The target is a thioredoxin-dependent peroxiredoxin from Bacteroidota.

Target sequence: MATLQAGDHVPDFTLRDQYNNPFSMKDHRGDKIVLYFYPKDESAVCTKEACAFRDSFQEFMDKGILVIGINAGSSASHKAFAEKNRLPFTLLSDPGNKVLKAFGIQPWLFLTGRETFLIDEQGKVEYTYRAFLKGDAHPQKVLAFLQGQ

Starting binder: DSLRPAYAEARGMTKAERQRTLRILLRPDRRALRELAERAAKNGGKYTRAQRTLRSDVYEEMRDARRVFGQ

Structure prediction before any mutation:
């Protein structure tokens, strides 16, 4: 299955956040979402990426955009990661990488990649950014895309 | 600098480890380029603005991976 790109509709899914509350994609029609896949909690690149989203969080909030991180880690791991780094946004647990695969992202050995999706109010992808090595670039690329609309 | 953590990680690797990491990183990049080309072929060979941006980002990622791990 091909990786989702601009113009594609995201699959519906339900996952648990870091507080073990359900998050369902279909409940967020009418909301714009930045959904970012990251390999695992607590790595240096993943921490830089999460902190960069934290540092831009108010700007996303001012635009009415939900920020959501996702990987295969447990809700407990996500809660600890969010508390340690003061992350104000949702982290979803995707056991077995089921949602990652539904987005057409293929894990290679231990690497799931690092990809960010801007999803519009109708559940359609507007923009994607893919960069494994520059975790802190992801929020800035989304904001630059939004400024250029 | 955005690549600083990646360079720090590469300094701790052998040449063989760096080359393996490079191959692993480039594989999904090459897949992304193939998927973009396939979509363009279905659209008369034309890339949309969003697809051209994604293609440019993938080339940048490949360049960065080669710079960090290709030495």

All structures and binding outcomes here are computed, not measured.

## Candidate 1

A6L/D29E/R39K alters three binder contacts: A6 rests on target L133, D29 pairs with target R130, and R39 engages target Q5 and D8. Predicted binding is greatly diminished, so the starting design remains the reference. No reliable pose emerges to explain the loss, though keeping the charges is evidently not enough.

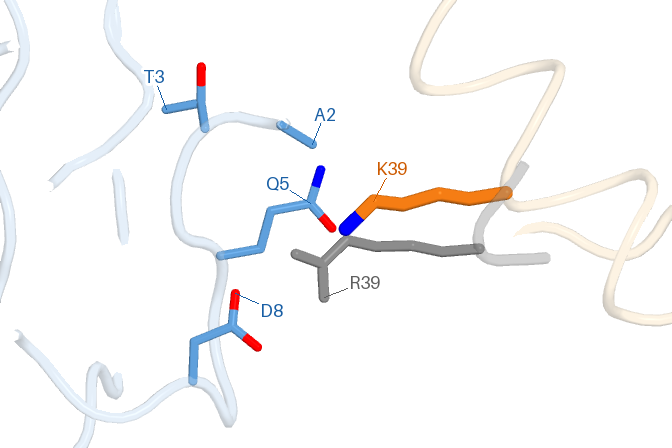
R39K near target A2, T3, Q5 and D8, with the old side chain gray, the new orange and target residues blue. In every panel, a dashed line is a polar contact in that particular model; the text goes by what most predictions agree on, which may be fewer bonds.

## Candidate 2

L25Y replaces a helix 2 leucine lying against target L111 and F132. In silico, it should raise affinity, and it becomes the reference. Y25 keeps both contacts and adds target F110 and L133, while binder I24 also reaches F110. The larger ring probably covers this hydrophobic patch more fully.

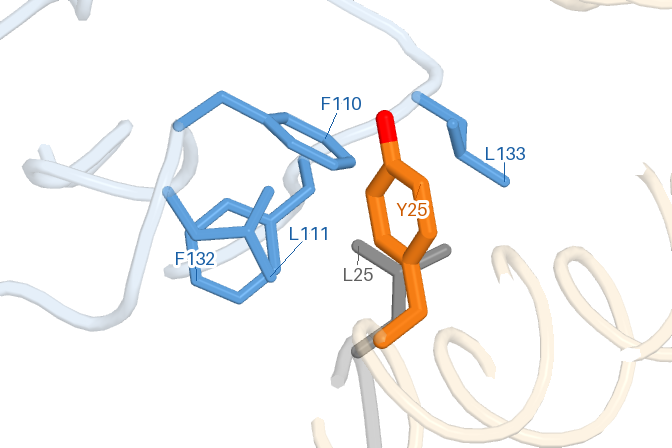
L25Y with target F110, L111, F132 and L133.

## Candidate 3

In L3F/P28T/R31H/D57K, the outgoing residues touch, respectively, target L133 and K134, R130 and F132, Q106, and Y129. Versus the reference, this candidate is predicted to bind far worse. Its placement is uncertain, and no single replacement can be blamed.

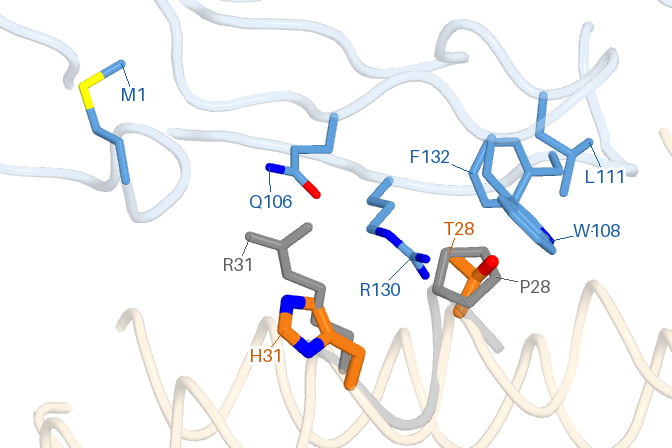
P28T and R31H laid onto the earlier pose, near target Q106, R130 and F132.

## Candidate 4

P28M/L54R/R55K spans helices 2 and 3. P28 touches target F132 and makes a backbone hydrogen bond to target R130, L54 meets target Q5, and R55 has no consistent partner. The variant shows a large computed gain in affinity and becomes the reference.

M28 adds packing against target W108 and T112, R54 pairs with target E115 despite the nearby positive R130, and binder E9 now engages target S43 and V45. The added packing and salt bridge may both help, outweighing lost contacts with target F110 and A131. K55 stays uninvolved.

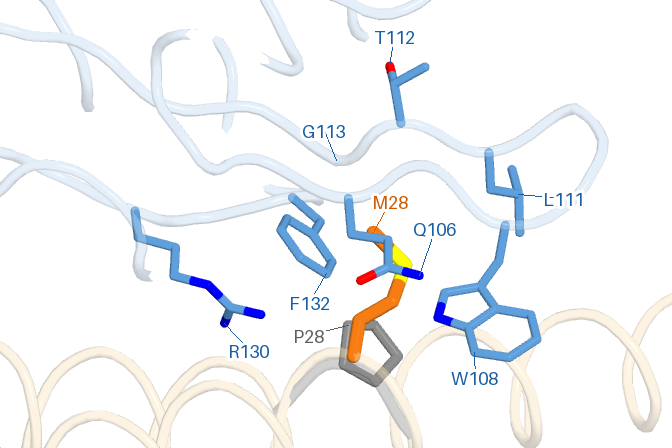
P28M among target W108, T112, R130 and F132.

## Candidate 5

E61D shortens a helix 3 acid that touches target F132 and hydrogen-bonds to its backbone. Predicted affinity places it level with the reference, which is retained. D61 makes the same contacts, so either length seems to serve.

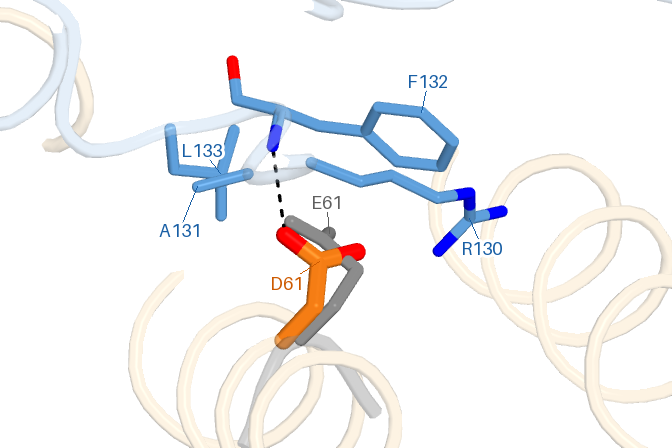
E61D beside target R130 through L133.

## Candidate 6

A6R/R31E/E61S replaces residues touching target L133, Q106 and F132, respectively. Its affinity is estimated to be far below the reference's. R6 bonds to the target F132 backbone but approaches target R114, E31 disengages, and S61 loses its hydrogen bond. Binder P5 also leaves its patch. Charge repulsion and lost contacts could both contribute.

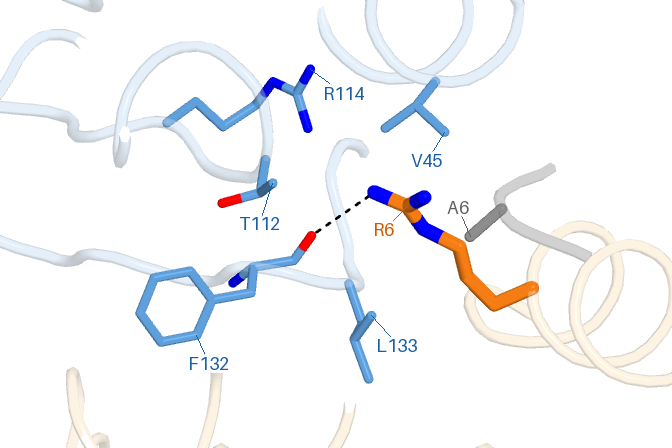
A6R with target R114, F132 and L133.

## Candidate 7

In S2N/R27A/V58A/E61S, the original N-terminal S2 touches target K134 and bonds to D136, while R27, V58 and E61 lie against target W108, R130 and F132. Modelled binding is sharply diminished. Neither alanine holds a contact, and N2 and S61 only graze the target, suggesting several losses add up.

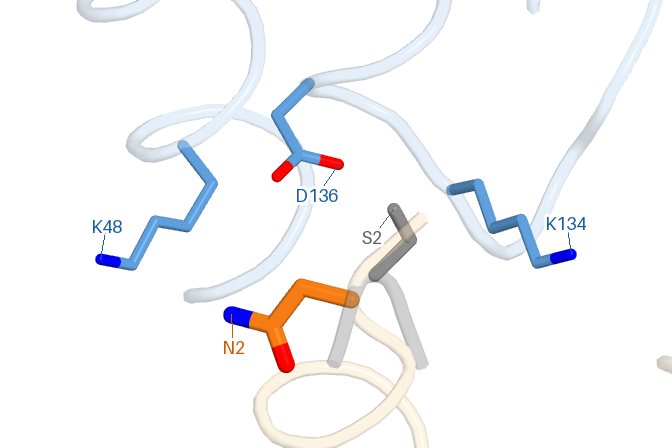
S2N near target K48, K134 and D136.

## Candidate 8

R20E/Q51E/E61D/A65N changes three residues that merely brush target F110, Q5 and L133, plus the acid bonded to target F132. In silico, the combination should raise affinity, and all four replacements enter the reference.

D61 now also pairs with target R130 and touches A131, while the other three remain peripheral. The salt bridge is a plausible cause, but E61D alone was neutral, so its companions seem to matter.

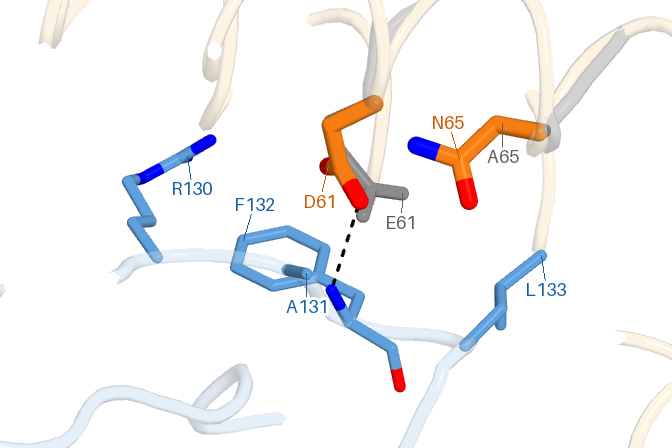
E61D and A65N beside target R130 through L133.

## Candidate 9

E9I/Y25L/R54L involves E9, hydrogen-bonded to target S43 and the A44 and V45 backbone; Y25, on target L111 and F132; and R54, paired with target E115. Against the reference, it is expected to bind far worse. All three retain some packing, but the hydrogen bonds and salt bridge vanish. Hydrophobic contact apparently cannot substitute, and reverting Y25 may add to the cost.

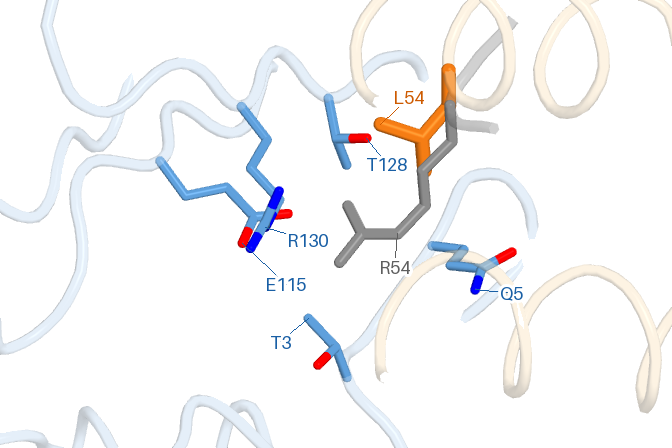
R54L with target Q5, E115 and R130.

## Candidate 10

P5D/M28Q/R31I changes P5, which covers target A44, V45 and K48; M28, against target W108, T112 and F132; and R31, on target Q106. The computed result is a large loss in affinity. D5 gains a salt bridge to target K48, but Q28 keeps only its backbone bond, I31 disengages, and D61 loses its bridge to target R130. Lost methionine packing is a likely contributor.

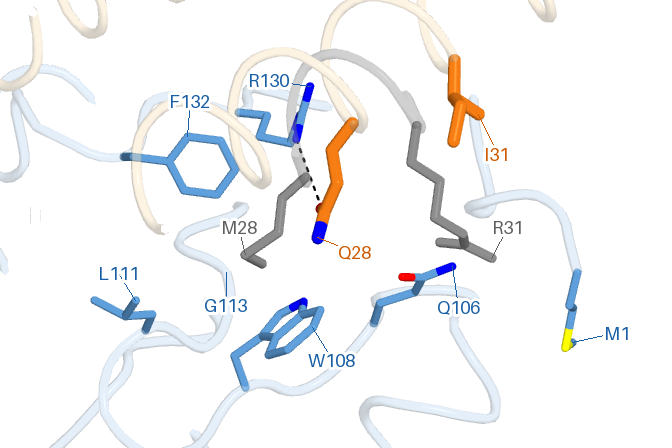
M28Q and R31I near target Q106, W108, R130 and F132.

## Candidate 11

P5Y/R23L/E51L replaces the helix 1 proline on target A44, V45 and K48, the uninvolved R23, and E51, which skims target Q5. Prediction places it far below the reference. Tyrosine may be too bulky here, but without a dependable pose that is conjecture.

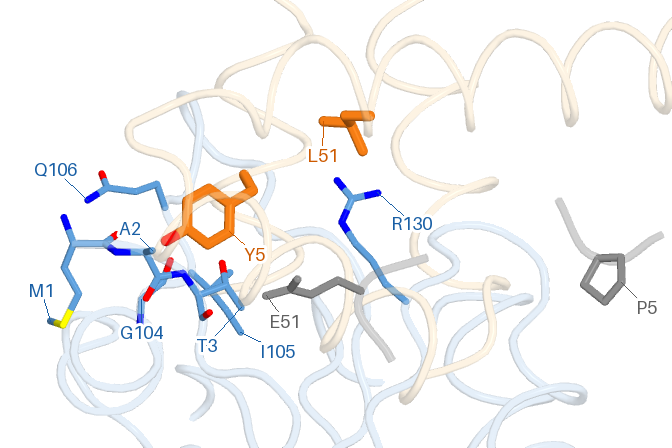
P5Y and E51L laid onto the earlier pose, with target M1, T3, Q106 and R130.

## Candidate 12

E9Y/Y25L/N65I alters the acid bonded to target S43 through V45, the ring on target L111 and F132, and an asparagine grazing target F132 and L133. Estimated affinity is much lower than the reference's. Y9 shifts to target L111, while L25 and I65 touch only target F132. Losing E9's hydrogen bonds and some helix 2 packing probably hurts.

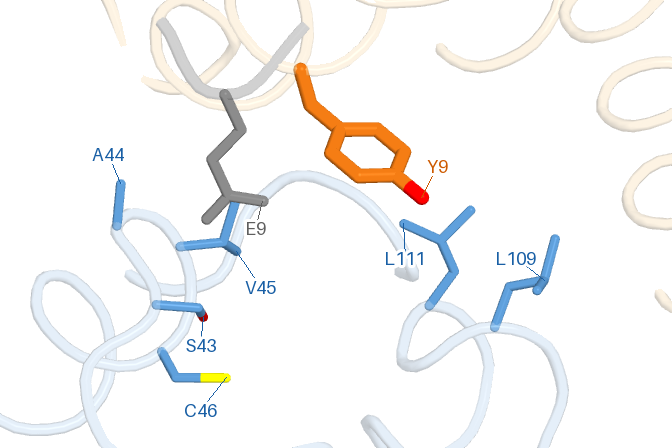
E9Y with target S43, A44, V45 and L111.

## Candidate 13

E9I/E35R/R54S replaces the polar partners of target S43, T3 and E115, respectively. The mutant's predicted binding is greatly diminished. R35 keeps a bond to the target T3 backbone and pairs with target D8, but I9 and S54 hardly reach the surface. The new salt bridge seemingly cannot compensate.

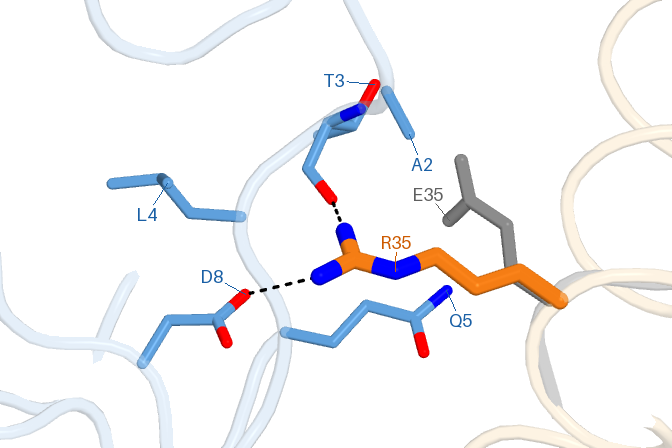
E35R near target A2, T3, Q5 and D8, with the old binder laid onto the new pose.

## Candidate 14

P5L/Y25L/D61E changes P5 on target A44, V45 and K48, Y25 on target L111 and F132, and D61 on target R130 through F132. In silico, it should lower affinity substantially. L5 loses target V45, E61 lacks the bridge to target R130, and binder E9 sheds hydrogen bonds, suggesting that helix 1 sits less well.

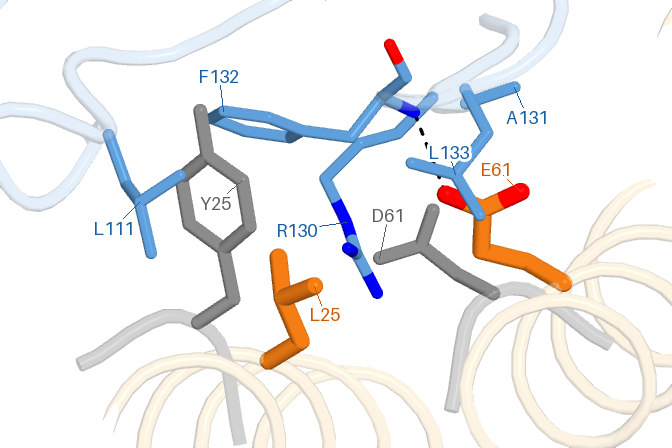
D61E and Y25L with target L111, R130 and F132.

## Candidate 15

In I24Y/R27L/D61E/D64Y, the outgoing I24 covers target W108, L109 and L111, R27 touches target W108, and the aspartates pair with target R130 and K134. Versus the reference, it is predicted to bind worse. Y24 bonds to the target Q106 and T112 backbone, and Y64 to target K134, but both salt bridges go and L27 disengages. Those losses, with reduced packing by binder Y25 and M28, probably outweigh the gains.

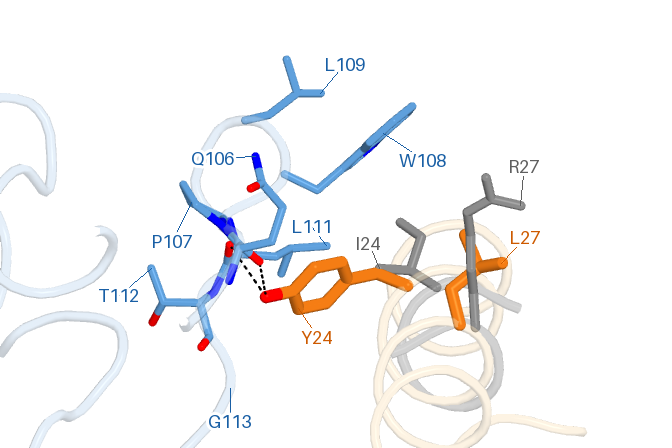
I24Y and R27L near target Q106, W108, L111 and T112.

## Candidate 16

P5D/R31I/T53V/R66I replaces P5 on target A44, V45 and K48, R31 on target Q106, and two helix 3 residues without stable partners. The variant shows a large predicted loss in affinity. D5 pairs with target K48 but packs only against A44, I31 disengages, and V53 reaches target Y127. Here the loss occurs with M28 intact, casting suspicion on P5D or R31I.

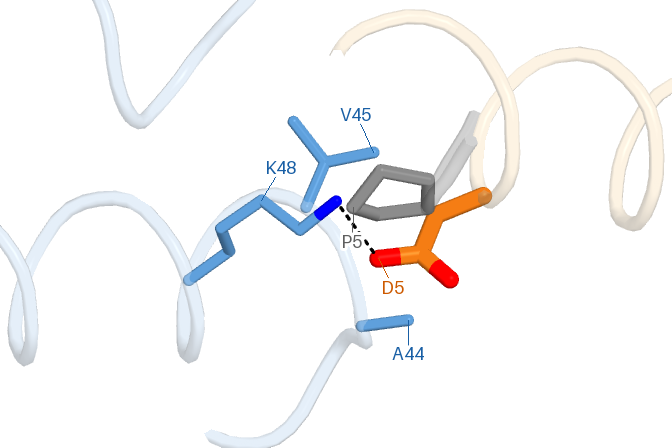
P5D beside target A44, V45 and K48.

## Candidate 17

R31F replaces the helix 2 arginine lying on target Q106. Computed affinity places it about level with the reference, which stays. F31 only brushes target Q106, suggesting that this contact contributes little.

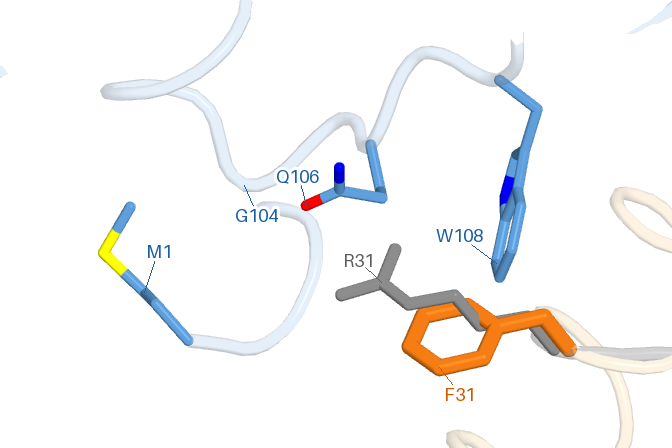
R31F with target G104, Q106 and W108.

## What the predictions favor

The best design is candidate 8, carrying R20E/L25Y/P28M/Q51E/L54R/R55K/E61D/A65N. Its interface is confidently modelled, and it is predicted to bind far better than the start.

Final binder: DSLRPAYAEARGMTKAERQETLRIYLRMDRRALRELAERAAKNGGKYTRAERTRKSDVYEDMRDNRRVFGQ

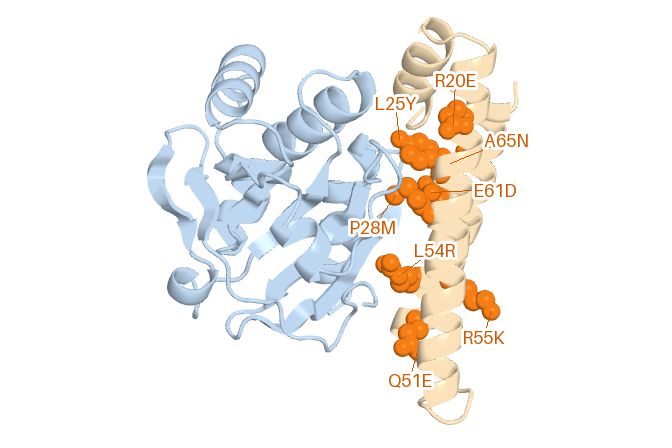
The final complex, with the target pale blue, the binder pale orange and side chains that differ from the start as orange spheres.

The predictions favor broad hydrophobic coverage of target W108, L111 and F132 by binder I24, Y25 and M28, although only tyrosine's benefit is isolated. Binder L3, A6, V68 and F69 add nonpolar contact with target L133.

Around this patch, they favor matched polar groups: glutamate at binder 9 for target S43 and the adjoining backbone, arginine at 54 for target E115, acids at 29 and 61 for target R130, and acids at 60 and 64 for target K134. Position 31 tolerates phenylalanine.

They disfavor replacing binder P5, putting hydrophobic residues at 9, trading away the salt bridges, or bringing a positive charge near target R114. These cautions all rest on combined replacements, so each is an inference.